# Mutating a minibinder against a Cloacimonadota GYF domain

The binder covered a surface of β-strands and connecting loops on a GYF domain-containing protein from a Cloacimonadota bacterium. All structures and binding effects here were computed, and experiments might show otherwise.

Target sequence: MSKWIYTKDGKNYGPMKVAKIAKAIFNSELELNDYILSAETQTWHKIKDIPEIMDIIHKPRRKHLFEDIDDSLLEEETED

Starting binder, an 86-residue minibinder: DDDEEDDDDDASREDVEIWIRVLESQIKQYKSSKKGARFKDIIEKMETMLRIARSMFESGASLKEIREAIFAVFSLSFEVWLAMQQ

Backbone model:
């Protein structure tokens, strides 16, 4: 089971399984062109080149991930 | 399936130890690779910084200080890897 580490905004995250990486992508904490590190092989990979992760992103099945979509489509009052 | 705690930026000591071990293994790979020979100076810098981070970890320094050192080593790790792809 692959485990991944990434860095963002001066912080390190992981090691985590692909499901948590997919969640970070859905939350816009990671992007498909970002690079993450395999904890098992110590090699860097671009997310869009990782089939294990891309398979999950194209087919979300977890209900709490599905429920996150609602209010972001109605974004109106995020400023002064 | 997923357990999430909303801790305030806390890395556990277990996470920090894993990060240090991953970076130590990565440095060994870089040092033994033919491509890594061109980047010997920066790889030695990574090794020195990681040695300091490990010393801080074993002496019980705050995880915040250790995380900052480890982030810097991860940043150098990526820069070296990227350079080796060319």
């Amino acid at each position: 089971m692959s485990k991944w580490i990434y860095t963002k905004d001066g912080k390190n995250y992981g090691p985590m399984k692909v499901a948590k990486i997919a969640k970070a992508i859905f939350n816009s904490e990671l992007e498909l062109n970002d690079y993450i590190l395999s904890a098992e092989t110590q090699t860097w990979h671009k997310i869009k080149d990782i089939p294990e992760i891309m398979d999950i992103i194209h087919k979300p099945r977890r209900k709490h991930l599905f429920e996150d979509i609602d209010d972001s489509l109605l974004e109106e009052e995020t400023e002064d | 399936d997923d357990d999430e705690e909303d801790d305030d930026d806390d890395a556990s000591r277990e996470d920090v130890e894993i990060w240090i071990r991953v970076l130590e293994s990565q440095i060994k790979q870089y040092k033994s690779s033919k491509k890594g020979a061109r980047f010997k100076d920066i790889i030695e810098k990574m090794e020195t910084m990681l040695r300091i981070a490990r010393s801080m970890f074993e002496s019980g320094a705050s995880l915040k200080e250790i995380r900052e050192a480890i982030f810097a080593v991860f940043s150098l790790s990526f820069e070296v890897w990227l350079a080796m792809q060319q």

Binder helix 1 ran from target G14 and P15 across L37 to Q42, while helix 3 covered the turn around G10 and the aromatic pair Y35 and W44. Each variant was built on and compared with the parent, the best design up to that point. Mutations always refer to the binder.

## Helix 3 and its target contacts

The first variant combined W81H and L82I. Binder W81 had rested against target Y35 and W44, and L82 had no stable contact. The variant probably bound about equally well. H81 kept both aromatic partners and I82 grazed Y35, suggesting that a smaller ring could serve at position 81.

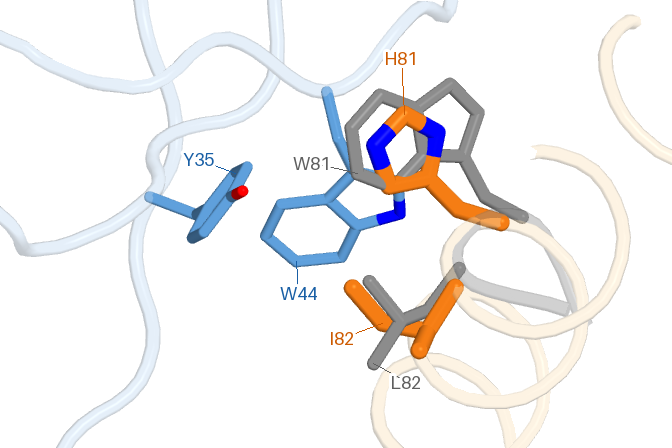
W81H and L82I beside target Y35 and W44, with old side chains gray, new ones orange and target residues blue. Here and below, any dashes link polar atoms that lie close in one sampled model; the description keeps to bonds found in a majority of the models.

Q26Y and F71S replaced a glutamine that hydrogen-bonded to the target Q42 backbone and a phenylalanine lying across T7, G10, K11 and N12. Introducing them decreased predicted affinity. Y26 still touched Q42, but neither it nor binder S25 hydrogen-bonded there, and S71 made only a backbone bond to G10. Lost ring packing was a plausible cause, though either mutation could have contributed.

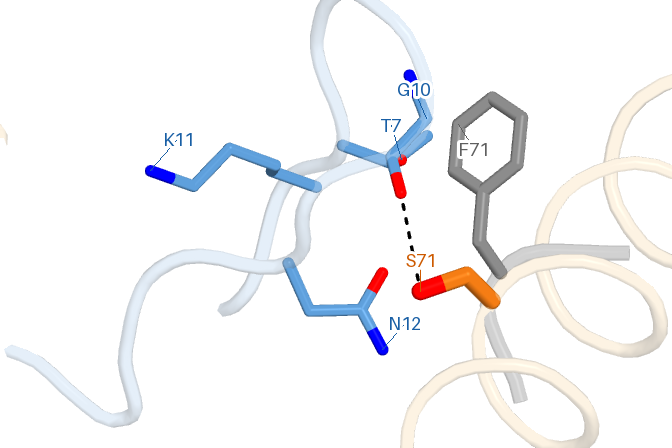
F71S with target T7, G10, K11 and N12.

F71T altered the same phenylalanine, and W81I the tryptophan against target Y35 and W44. This sequence bound more loosely in the model. T71 reached only G10 and K11, I81 only W44, and binder F74 lost T7. The smaller, β-branched side chains apparently covered too little surface.

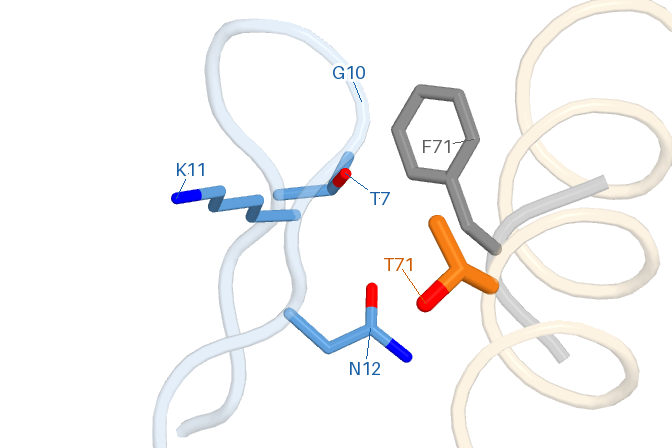
F71T against target T7, G10, K11 and N12.

## The binder's N-terminal segment

D6N and D8N neutralized two aspartates that had no stable target contact. They were predicted to leave the binder better able to bind, and the variant became the parent. Binder N8 lay against target K11 and N12 and hydrogen-bonded to the N12 backbone, while N6 brushed Y13, M16 and K20. Less charge in this very acidic segment may have helped it settle onto the target.

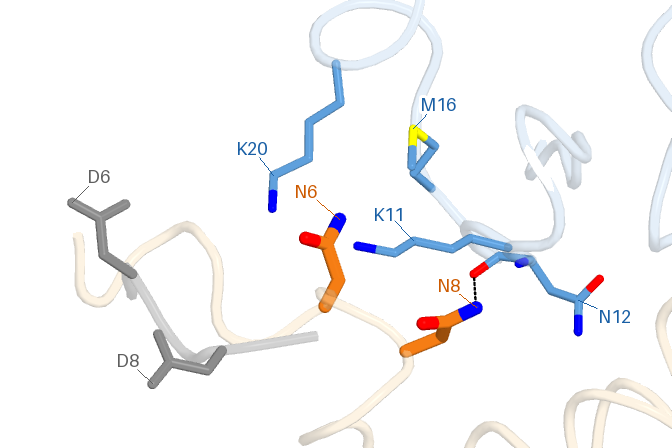
D6N and D8N near target K11, N12, M16 and K20, with the old binder laid onto the new pose.

## Around target W44, N12 and Q42

S77M and W81M replaced a serine hydrogen-bonded to target W44 and the tryptophan beside Y35 and W44. The variant probably bound far worse. M81 retained both partners, but M77 made no stable contact. Other bonds rearranged: binder Q26 gained one to W44, Q29 lost one to Q42, and the backbone bond to N12 passed from R67 to F71. Methionine may have fitted poorly in the serine's place.

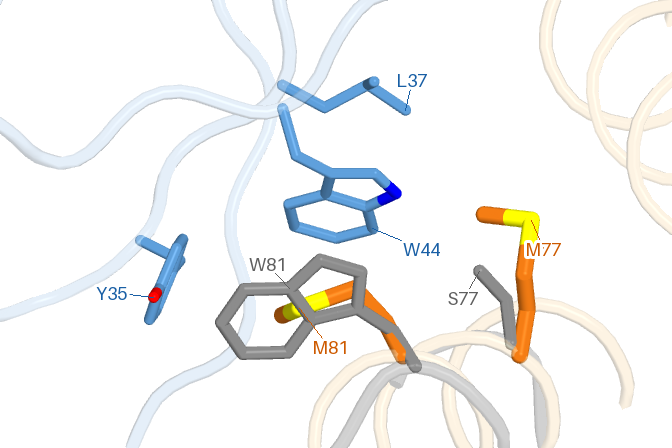
S77M and W81M near target Y35, L37 and W44, with the old binder laid onto the new pose.

R67F and S77K changed the arginine whose backbone bonded to target N12 and the serine bonded to W44. Introducing them sharply decreased predicted affinity. The binder could not be placed reliably, so contacts offered no explanation, although position 77 had again received a long side chain.

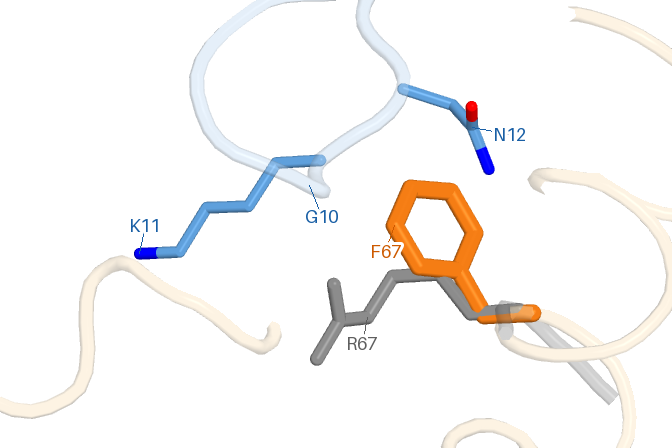
R67F near target G10, K11 and N12, with the variant laid onto the earlier design's pose.

S25H and I70L altered a serine hydrogen-bonded to target Q42 and an isoleucine that only skimmed N12. The sequence was computed to bind more loosely. Both new residues kept those contacts, but the pose shifted, and binder Q26 lost its packing and Q29 its hydrogen bond with Q42. The bulkier histidine may have crowded this region.

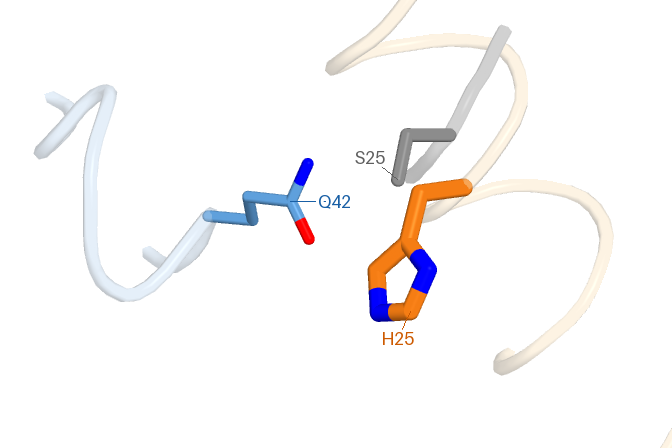
S25H beside target Q42.

## The helix faces over target G14, L37 and Y35

W19Q and F78L removed two aromatic rings. Binder W19 had contacted target I5, N12 and G14 and bonded to the G14 backbone, while F78 had leaned on Y35 and W44. The variant was predicted to be better able to bind and became the parent. Q19 kept only the backbone bond, and L78 kept both partners. Binder D15 now met G14, S77 nestled against W44 and L82 reached Y35, although S25 lost its bond to Q42. The smaller side chains may together have let the helices sit closer.

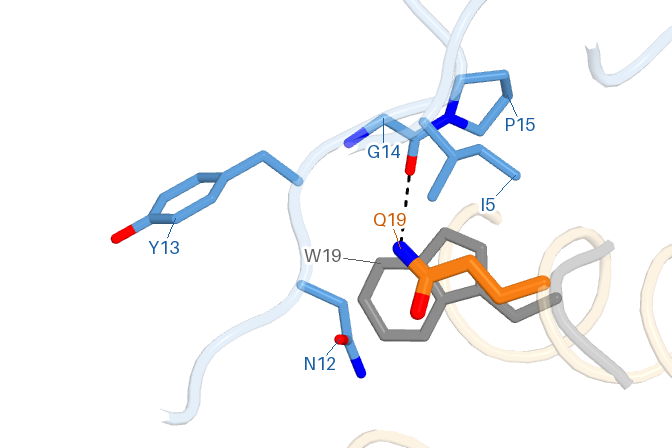
W19Q with target I5, N12, Y13, G14 and P15.

T48R changed a helix 2 residue without stable target contact, and W81H a tryptophan that now touched only target W44. The variant probably bound about equally well. R48 stayed off the target, H81 reached both Y35 and W44, and binder V22 gained Q42. Histidine again seemed an adequate substitute.

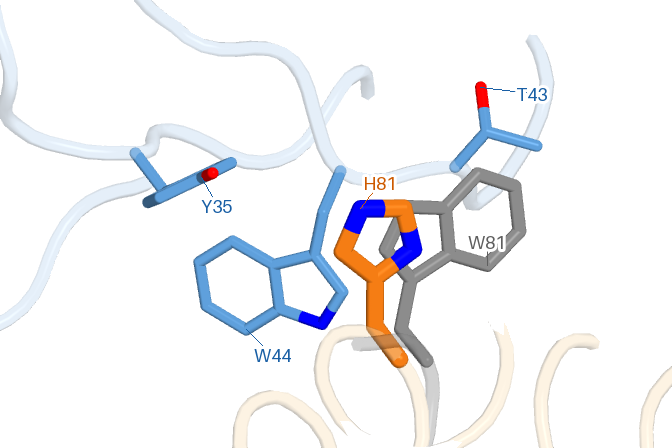
W81H beside target Y35, T43 and W44.

W81H was then paired with Q26L, which replaced the glutamine lying against target Q42 and bonded to its backbone. Introducing the pair increased predicted affinity, and both were carried forward. L26 gave up the bond but contacted L37 as well as Q42. H81 and V22 behaved as in the preceding variant, and S77 lost its packing against W44. Because W81H had brought no gain with T48R, the new hydrophobic contact between binder L26 and target L37 was the likelier cause.

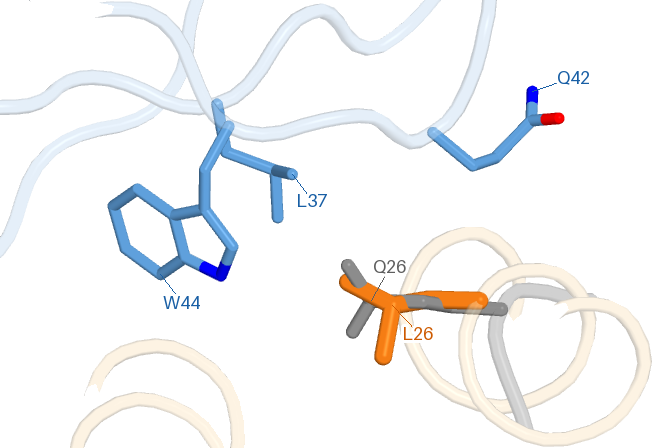
Q26L among target L37, Q42 and W44.

## The Q42 edge, helix 3 and outlying positions

S25A and S75R replaced a serine resting on target Q42 and another without stable contact. The sequence bound with about the same predicted tightness. A25 still met Q42 and R75 grazed T7. The S25 hydroxyl, no longer hydrogen-bonded to the target in the parent, appeared dispensable.

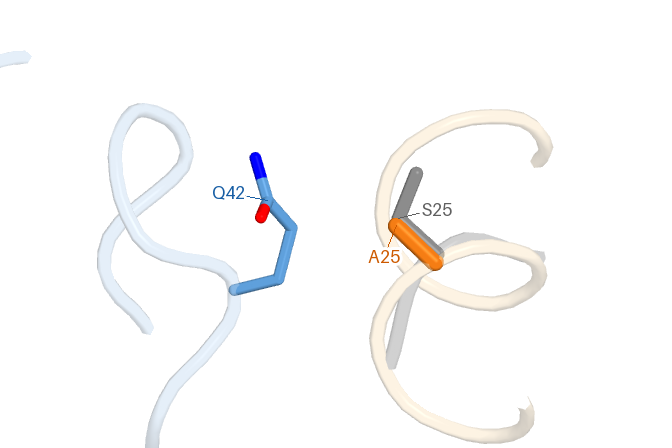
S25A beside target Q42.

R67I and S77I revisited the residues bonded to target N12 and W44. The variant was predicted to be far less able to bind. Both isoleucines made only marginal contact, and binder Q29 lost its bonds to T41 and Q42. Every larger residue tried at 77 had accompanied a large predicted loss, pointing to a need for the small hydroxyl side chain, though it was never mutated alone.

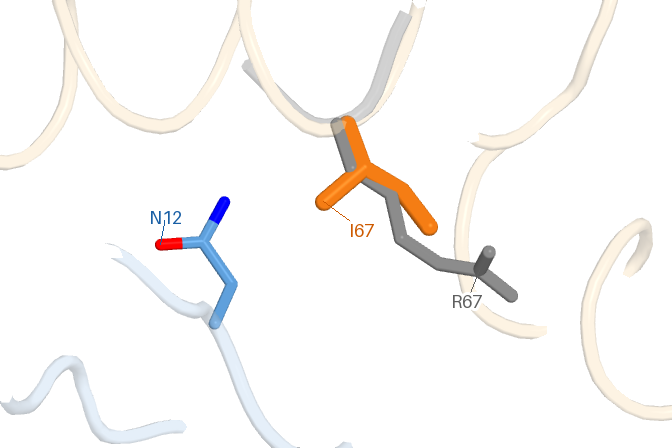
R67I near target N12, with the old binder laid onto the new pose.

E5G, at a position with no stable contact, was combined with S25A at target Q42. The variant probably bound about as well as the parent. G5 remained off the target and A25 preserved the contact, so the interface had little reason to change.

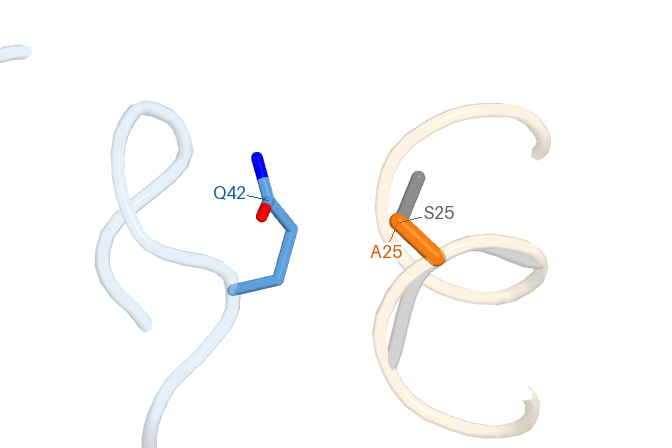
S25A, from the variant with E5G, against target Q42.

D1N changed the non-contacting first residue, again alongside S25A at target Q42. Introducing them left predicted affinity essentially unchanged. N1 found no partner and A25 stayed on Q42, suggesting that removing N-terminal charge was not sufficient in itself.

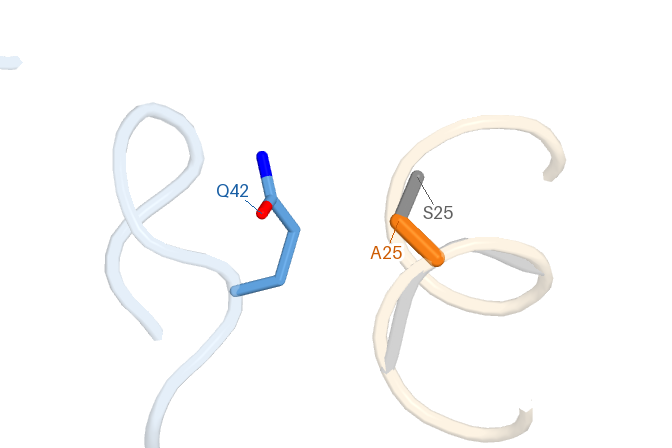
S25A, from the variant with D1N, next to target Q42.

E5G was next paired with L82I, at a leucine that now lay against target Y35. The sequence bound more loosely in the model. G5 made no contact and I82 still touched Y35, so contacts did not explain the loss. Isoleucine, tolerated when position 82 lacked a stable partner, may have fitted less well once it had one.

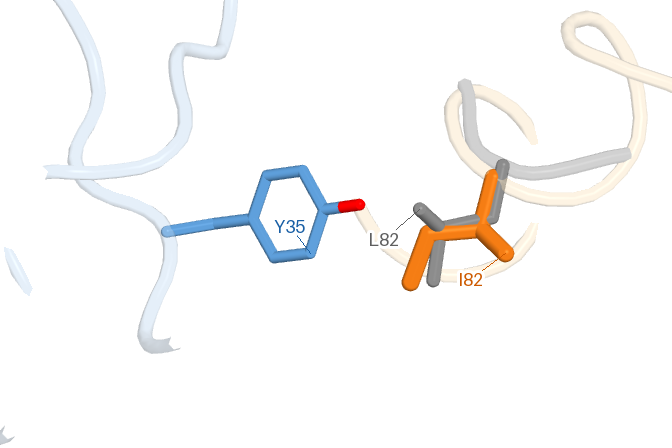
L82I beside target Y35.

D3E and K64R were charge-preserving swaps at positions without stable target contact. They were predicted to leave the binder about as able to bind. Neither new residue engaged the target, consistent with their lying outside the interface.

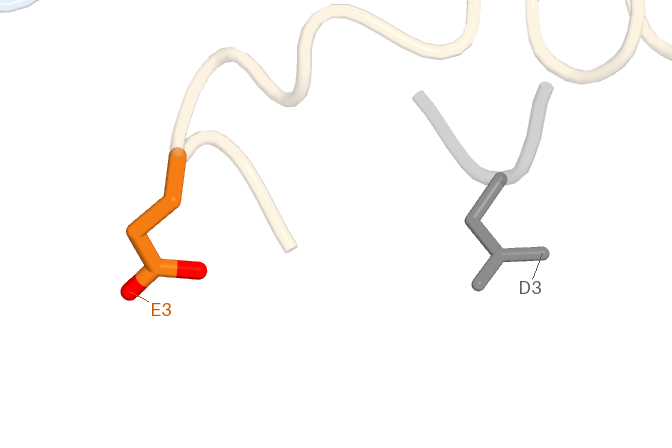
D3E, with the old binder laid onto the new pose and no target residue close enough to draw.

## What the target favored

The best design carried D6N, D8N, W19Q, Q26L, F78L and W81H. It was predicted to bind far better than the starting binder, with a confidently modelled interface.

Final sequence: DDDEENDNDDASREDVEIQIRVLESLIKQYKSSKKGARFKDIIEKMETMLRIARSMFESGASLKEIREAIFAVFSLSLEVHLAMQQ

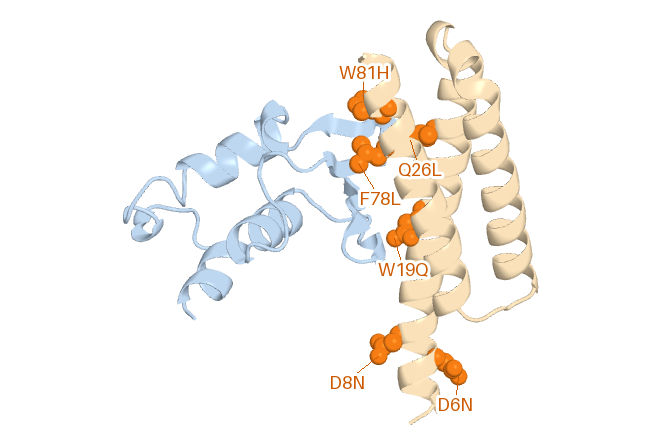
The final complex, with the target pale blue, the binder pale orange and side chains that differ from the start as orange spheres.

On binder helix 1, the predictions favored hydrophobic V22 and L26 over target L37, flanked by glutamines: Q19 bonded to the G14 backbone, and Q29 to T41 and Q42. Position 25 suited a small residue, serine or alanine. Asparagines at 6 and 8 were preferred as a pair, although neither held a stable contact in the final model.

On binder helix 3, the predictions favored keeping F71 over target T7, G10 and N12, and the R67 backbone bond to N12. F74, never mutated, spanned the center from I5 to W44. Target Y35 and W44 were best served by the S77 hydrogen bond, leucines at 78 and 82, and a ring at 81, where histidine sufficed. The changes to avoid, each seen only alongside a second mutation, were larger residues at 77, small polar residues at 71, bulk at 25, and isoleucine at 82 once that position met Y35.